Substitutions in a minibinder against a bacterial CRM domain-containing protein

A methionine, flexible and oily, stands out among the polar residues of this site on the target, a bacterial CRM domain-containing protein. The starting design is a helical minibinder of 73 residues.

Target sequence: MKLSGKEKRKLRAAGNRLKPEVWIGKEGISEGVAETIENSFQTKELVKIKLQENCSLDKNEAAQILAQMITAQVVQIIGNTILLYRPLPEQAEEFLRCCGFLFRTYPKIHQTGG

Starting binder: PEEEIEILEIILAFLKQQIEDIKELIKEYEKEQKGNPSEEVRNMIIMLKLKVKRLNRFIPMIEKKIEKLKQQQ

Computed backbone of the complex, before any changes:
Amino acid sequence: MKLSGKEKRKLRAAGNRLKPEVWIGKEGISEGVAETIENSFQTKELVKIKLQENCSLDKNEAAQILAQMITAQVVQIIGNTILLYRPLPEQAEEFLRCCGFLFRTYPKIHQTGG
Amino acid sequence: PEEEIEILEIILAFLKQQIEDIKELIKEYEKEQKGNPSEEVRNMIIMLKLKVKRLNRFIPMIEKKIEKLKQQQ
Repeated sequence: MKLSGKEKRKLRAAGNRLKPEVWIGKEGISEGVAETIENSFQTKELVKIKLQENCSLDKNEAAQILAQMITAQVVQIIGNTILLYRPLPEQAEEFLRCCGFLFRTYPKIHQTGG
Repeated sequence: PEEEIEILEIILAFLKQQIEDIKELIKEYEKEQKGNPSEEVRNMIIMLKLKVKRLNRFIPMIEKKIEKLKQQQ
């Protein structure tokens, strides 16, 4: 999934209003940190993460690792702050339509009118 | 409507099998990590565990949709 430049600017503007939800410190990106970020993305599309001064990871390295682990896109890296974006799963119906696409040919969506 | 339910049940079975396959892959990487620790393998294990978590969340969503459709019949 690709974000346009216009979409990125909108997300950065929204991100400016966010406070960091997750801090990464001396232990780096632990399983617990990763789970916390994953849980946040269950209800949000933007998550702001801050690297503490005692973090040994470079901000660009941390952003890359997080993007891969969480399957999110990096929208902004400013100072020690990383802004990640991942669209929420839509309604169950829309998700199931995407799954029908994986059968490649011809999932009939009975609720076309519905 | 019965055709949609059948497709959804196939998708559900496929997702459940993918979850089990990924769980087995995690076990294999965890054995490798014990013998030869690697940060890359560690990060991959975390990523796979999160993928299982995400897939598990889709299971009840699909089951709910199947039940809704059965009630409409």

All structures and binding effects here are computed rather than measured, so however reasonable they seem, they remain predictions. Each mutant is made from the incumbent, the best binder so far, and compared with it.

1. What follows from changing methionine 47 to leucine and lysine 53 to serine in the binder's second helix? Prediction: The modelled interface deteriorates, and the starting design stays. Leu47 keeps methionine's packing on target Gln68 and Met69, but Ser53 loses the hydrogen bond to target Asn39, and the binder shifts. Serine may be too short to reach, though neither substitution is tested alone.

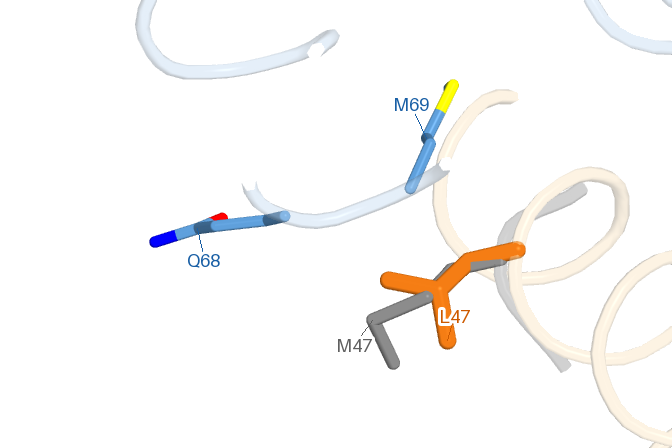
Methionine 47 to leucine near target Gln68 and Met69, with the old side chain gray, the new one orange and target residues blue. Each close-up shows one of several predicted models, with close polar atoms joined by dashes; only those that persist from model to model count as bonds in the text.

2. How does the second helix take glutamate 39 to glutamine, asparagine 43 to tyrosine and arginine 57 to valine? Prediction: The modelled interface holds about level, so none is kept. In a shifted pose, Tyr43 extends its packing from target Met69 to Ile29 and Ile65, while Val57 only grazes target Gln42, where arginine rested. Binder position 39 stays out of steady contact. Gains and losses may cancel.

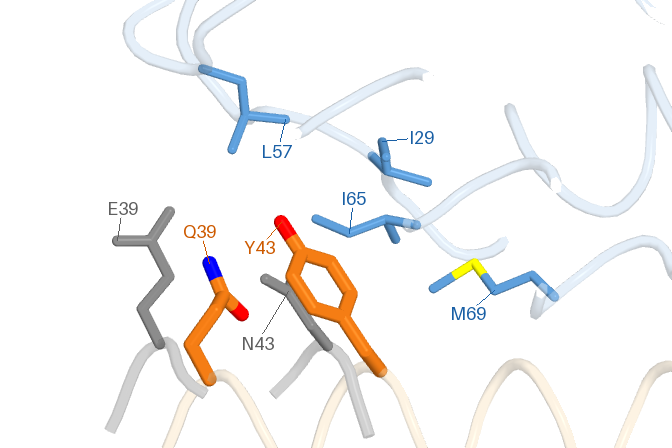
Asparagine 43 to tyrosine and glutamate 39 to glutamine, with target Ile29, Ile65 and Met69.

3. What about methionine 47 to tyrosine, lysine 49 to glutamine and arginine 54 to lysine, along the same helix? Prediction: The modelled interface deteriorates sharply. In the incumbent, Met47 lies against target Gln68 and Met69, and Lys49 forms a salt bridge with target Glu31. Binder Arg54 pairs with target Glu38 and hydrogen-bonds to Thr71 and the backbone of Met69 and Ile70. Lysine probably cannot reproduce that branched network, but the mutant cannot be placed reliably, so the cause is uncertain.

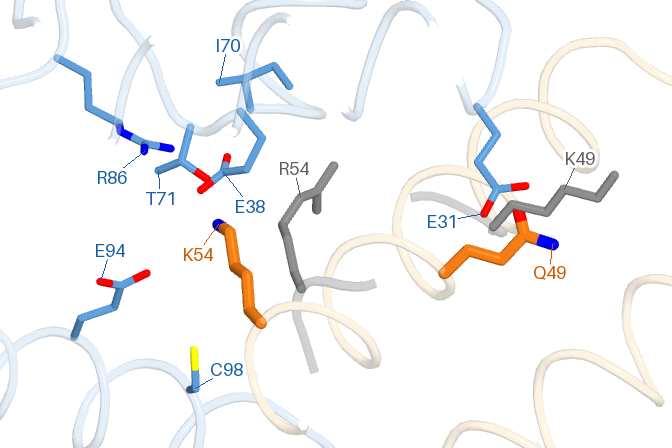
Arginine 54 to lysine and lysine 49 to glutamine, with target Glu31, Glu38, Ile70 and Thr71.

4. What results from glutamate 3 to aspartate in the first helix, with isoleucine 46 to tryptophan and leucine 50 to phenylalanine in the second? Prediction: The modelled interface deteriorates severely, leaving no trustworthy pose. Binder Glu3 has no steady contact to lose, whereas Ile46 fits against target Glu31 and Met69, and Leu50 against target Ala34, Glu35 and Glu38. Aromatic rings may be too bulky there.

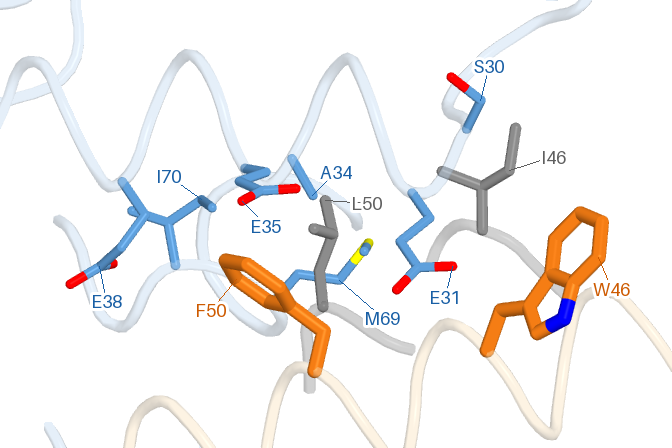
Leucine 50 to phenylalanine and isoleucine 46 to tryptophan, with target Glu31, Ala34, Glu38 and Met69.

5. How do arginine 54 to glutamate and lysine 65 to histidine, both in the second helix, fare? Prediction: A large deterioration of the modelled interface follows. Glu54 keeps none of arginine's contacts and the binder moves, while its position 65 has no steady partner before or after. Placing a negative charge beside target Glu38 and nearby backbone carbonyls is a likely, though not isolated, cause.

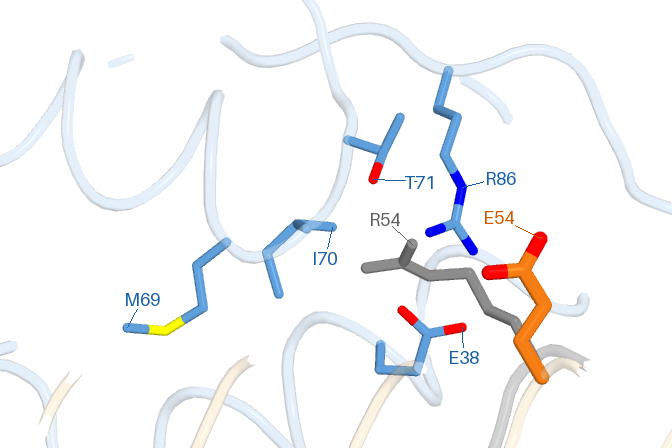
Arginine 54 to glutamate, with target Glu38, Met69, Ile70, Thr71 and Arg86.

6. What does phenylalanine 58 to tyrosine, in the second helix, do alone? Prediction: The modelled interface improves, and this mutant becomes the incumbent. Phe58 rests on target Pro89 and Phe95, whereas Tyr58, in a shifted pose, only brushes target Pro89 and Ala92. The added hydroxyl is the sole chemical difference, but these contacts do not explain the gain.

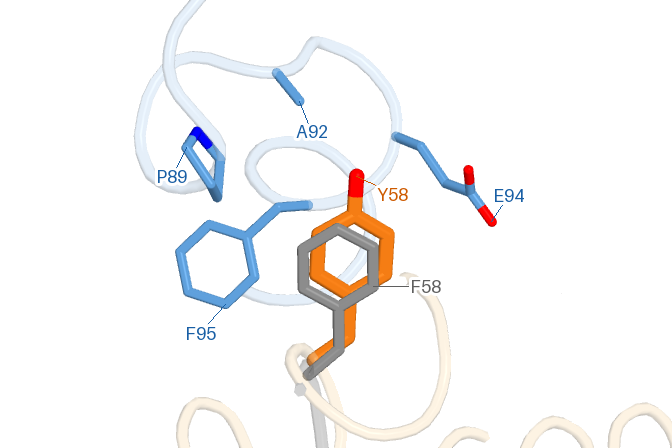
Phenylalanine 58 to tyrosine, with target Pro89, Ala92 and Phe95.

7. What is the effect of lysine 53 to isoleucine in the second helix? Prediction: The modelled interface deteriorates, so lysine stays. A salt bridge to target Glu35 and a hydrogen bond to target Asn39 give way to packing on Glu35. Binder Leu50 also reaches target Met69, but in this design the added packing apparently does not repay the lost polar bonds.

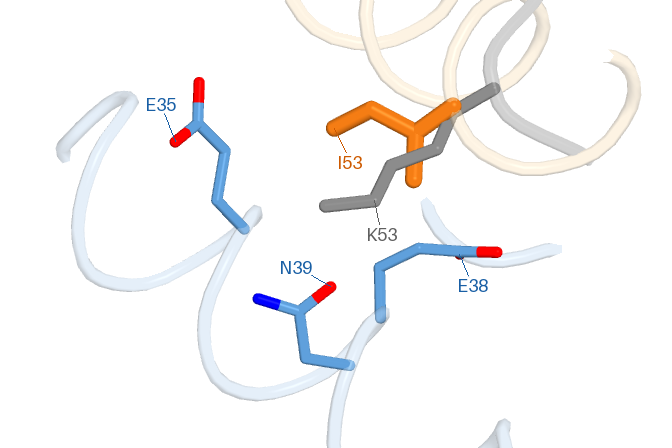
Lysine 53 to isoleucine, with target Glu35, Glu38 and Asn39.

8. And lysine 49 to histidine, one helical turn away? Prediction: Here the modelled interface deteriorates. Lys49 forms a salt bridge with target Glu31, which His49 scarcely reaches, and binder Met47 loses target Gln68. Histidine, shorter and mostly uncharged, is probably a poor partner for this carboxylate.

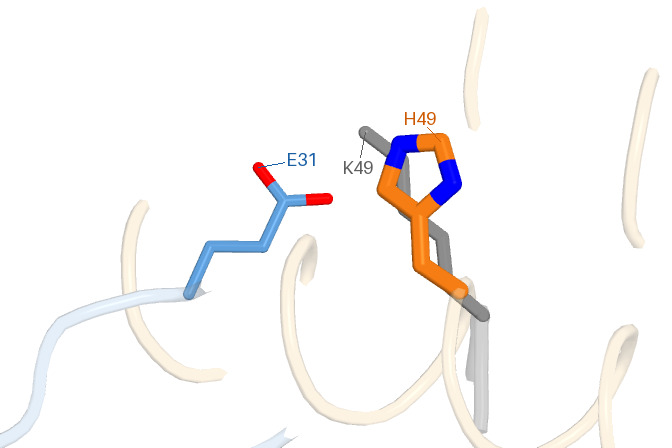
Lysine 49 to histidine, with target Glu31.

9. What comes of isoleucine 11 to arginine in the first helix and arginine 42 to glutamate in the second? Prediction: The modelled interface deteriorates greatly, and no dependable pose emerges. In the incumbent, Ile11 touches target Leu102, and Arg42 hydrogen-bonds to the backbone of target Ile29. Either a charge at an oily contact or the loss of a hydrogen-bond donor could be responsible.

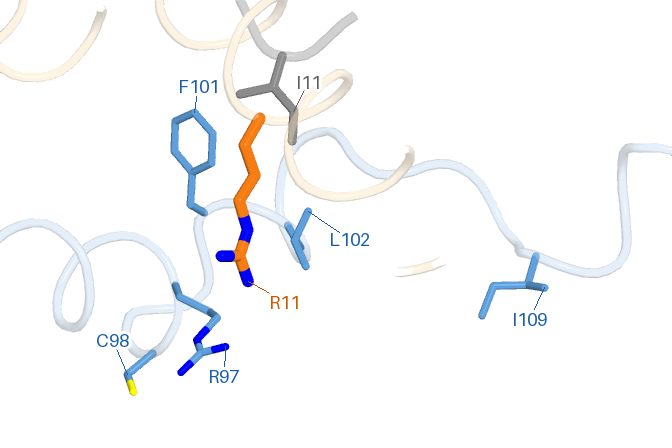
Isoleucine 11 to arginine, with target Arg97, Phe101 and Leu102.

10. How does the binder respond to arginine 57 to valine and methionine 61 to valine, late in the second helix? Prediction: The modelled interface improves, and both are carried forward. Val57 keeps target Gln42 and adds Pro89, while Val61 keeps target Pro89 and adds Glu90. As the pose adjusts, binder Arg54 settles against target Arg86, and Tyr58 against target Ala92. Compact side chains may let the helix nestle against the proline's loop, though the credit belongs to the pair.

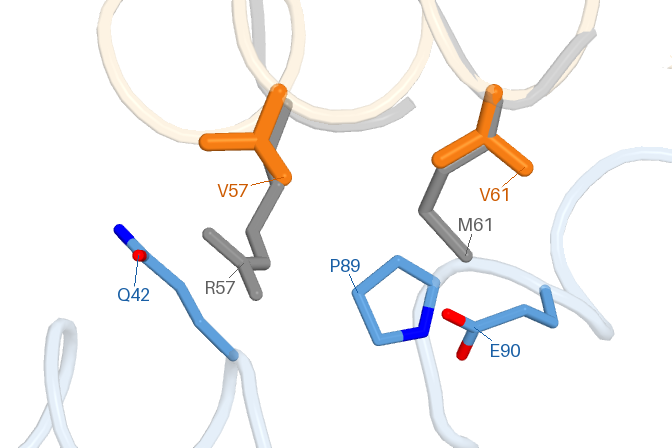
Arginine 57 to valine and methionine 61 to valine, with the old binder laid onto the new pose beside target Gln42, Pro89 and Glu90.

11. What do isoleucine 11 to valine and glutamate 28 to lysine do in the first helix? Prediction: The modelled interface deteriorates markedly. Ile11 by now lies on target Leu96 and Arg97, but Val11 meets target Cys99 instead, and Lys28 loses glutamate's faint touch on target Ile109. The binder shifts, breaking salt bridges from its Glu4 to target Arg97 and its Lys65 to target Glu93. That wider rearrangement may account for the loss.

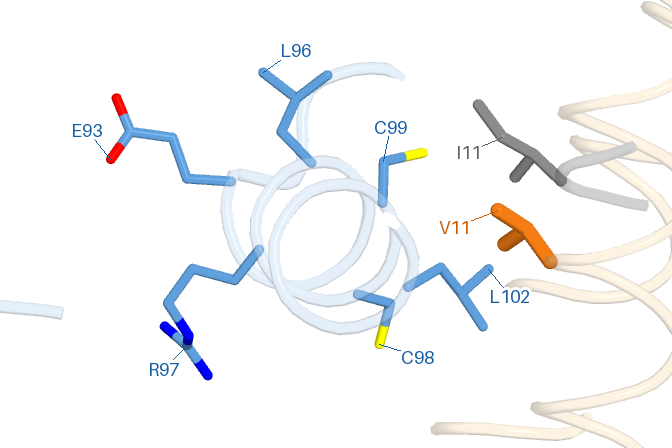
Isoleucine 11 to valine, with target Leu96, Arg97 and Cys99.

12. What about glutamate 9 to lysine, isoleucine 11 to methionine and glutamate 20 to isoleucine, also in the first helix? Prediction: The modelled interface improves, giving a new incumbent with all three. Where isoleucine meets target Leu96 and Arg97, Met11 spans target Glu93, Leu96 and Phe101. Binder positions 9 and 20 make no lasting contact either way, so methionine's flexible reach is a plausible but unproven explanation.

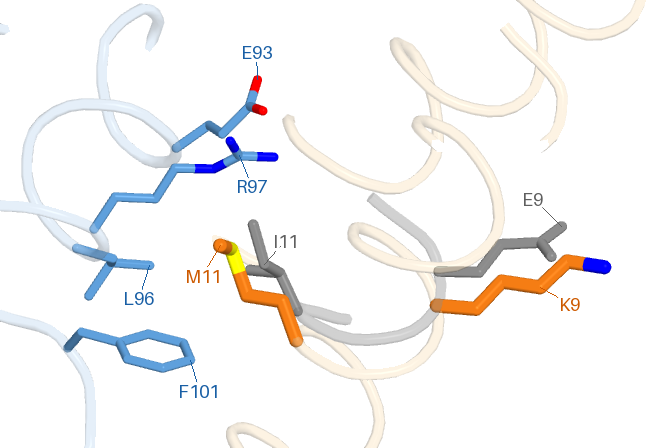
Isoleucine 11 to methionine and glutamate 9 to lysine, with target Glu93, Leu96, Arg97 and Phe101.

13. Where do arginine 42 to alanine, lysine 51 to glutamate and valine 57 to alanine, all in the second helix, lead? Prediction: The modelled interface deteriorates steeply. Ala42 loses the backbone hydrogen bond to target Ile29, and Ala57 keeps target Pro89 but loses Gln42. Glu51 retains a hydrogen bond to target Tyr106 and adds one to Thr71, while binder Lys49 loses its salt bridge. The two truncations may outweigh any gain.

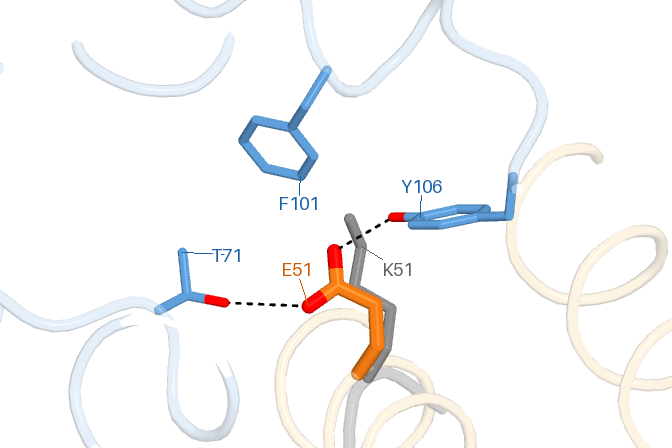
Lysine 51 to glutamate, with target Thr71, Phe101 and Tyr106.

14. What happens with isoleucine 62 to threonine, late in the second helix? Prediction: The modelled interface deteriorates. Ile62 only skims target Leu96, but with threonine that touch disappears, as does binder Leu15's packing on the same residue. Isoleucine may support a hydrophobic cluster that a smaller, polar side chain cannot.

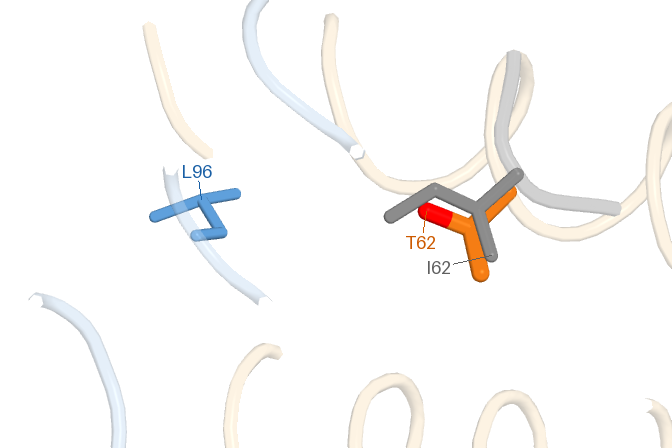
Isoleucine 62 to threonine, with target Leu96.

15. How does lysine 53 to isoleucine fare in the present incumbent? Prediction: The modelled interface is essentially unchanged, and lysine is retained. The polar bonds to target Glu35 and Asn39 vanish again, but Ile53 now lies against target Glu38 as well as Glu35. This broader packing may offset a loss that goes unrepaid in mutant 7.

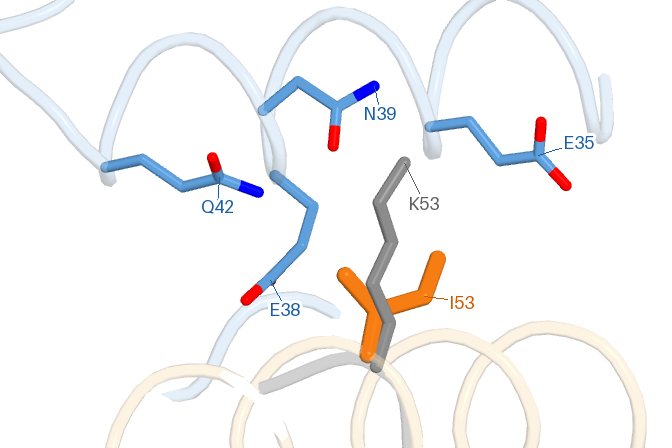
Lysine 53 to isoleucine, with target Glu35, Glu38, Asn39 and Gln42.

16. What follows from leucine 25 to asparagine in the first helix and valine 57 to threonine in the second? Prediction: The modelled interface deteriorates heavily. Asn25 gives up leucine's packing on target Tyr106, and Thr57 loses target Pro89 and hardly meets Gln42. The binder shifts, drawing its Leu8 and Met11 off target Glu93. Both substitutions add polarity where nonpolar packing seems preferred, and their effects cannot be separated.

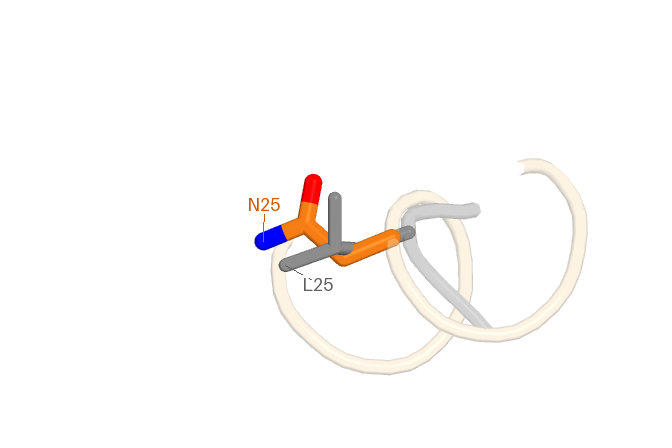
Leucine 25 to asparagine, with the old binder laid onto the new pose and no target residue near enough to draw.

17. What results from phenylalanine 14 to glycine in the first helix and lysine 65 to arginine in the second? Prediction: The modelled interface deteriorates. Gly14 has no ring to lay against target Phe101, and Arg65, though still positive, loses lysine's packing and salt bridge with target Glu93. Either loss could matter, and glycine may also loosen the helix.

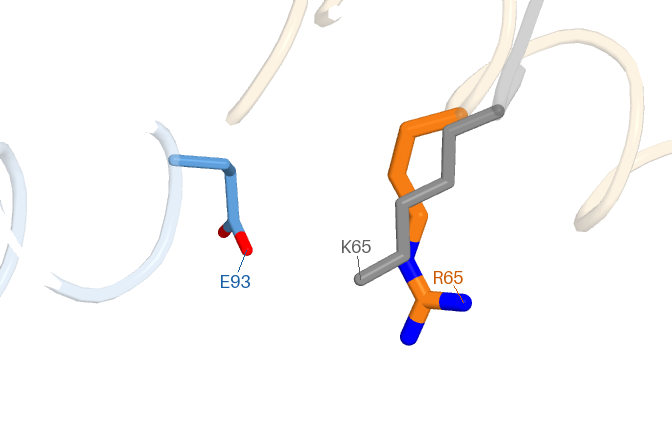
Lysine 65 to arginine, with target Glu93.

The best design overall is mutant 12, whose confidently modelled interface improves greatly on the start. It carries Tyr58 from mutant 6, Val57 and Val61 from mutant 10, and its own Lys9, Met11 and Ile20.

Final binder: PEEEIEILKIMLAFLKQQIIDIKELIKEYEKEQKGNPSEEVRNMIIMLKLKVKRLNVYIPVIEKKIEKLKQQQ

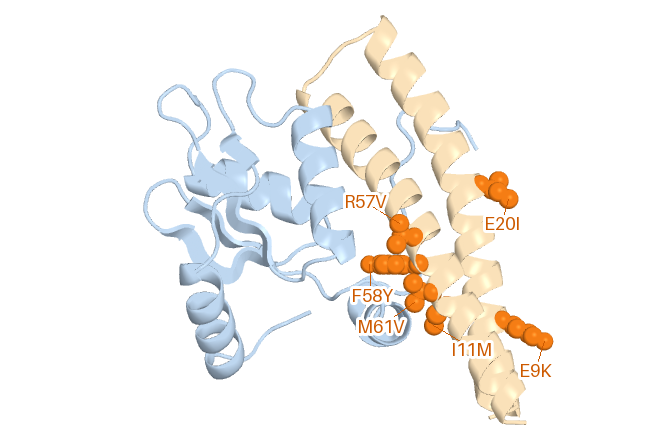
The whole final complex, with the target pale blue, the binder pale orange and side chains that differ from the start as orange spheres.

What does this target want from a binder? Along the second helix, the predictions favor long, positive hydrogen-bond donors: Arg54 for target Glu38, Thr71 and the neighboring backbone, Lys49 for target Glu31, and Arg42 for the backbone of target Ile29. Lys53 suits target Glu35 and Asn39, although isoleucine matches it in one setting. Between these, the aliphatic Ile46 and Leu50 cover target Met69 and Ala34. Farther along, the predictions favor compact valines at 57 and 61 and tyrosine at 58 around target Pro89, with Lys65 facing target Glu93.

On the first helix they favor hydrophobic side chains: Met11, Phe14 and Leu15 over target Leu96 and Phe101, supported by Ile62 from the second helix, and Leu25 on target Tyr106. They disfavor histidine at binder position 49 and threonine at 62. On the less certain evidence of combined substitutions, they also argue against replacing Arg42 or Arg54, putting large rings at 46 and 50, shrinking or charging position 11, removing the ring at 14, and placing small polar side chains at 25 and 57.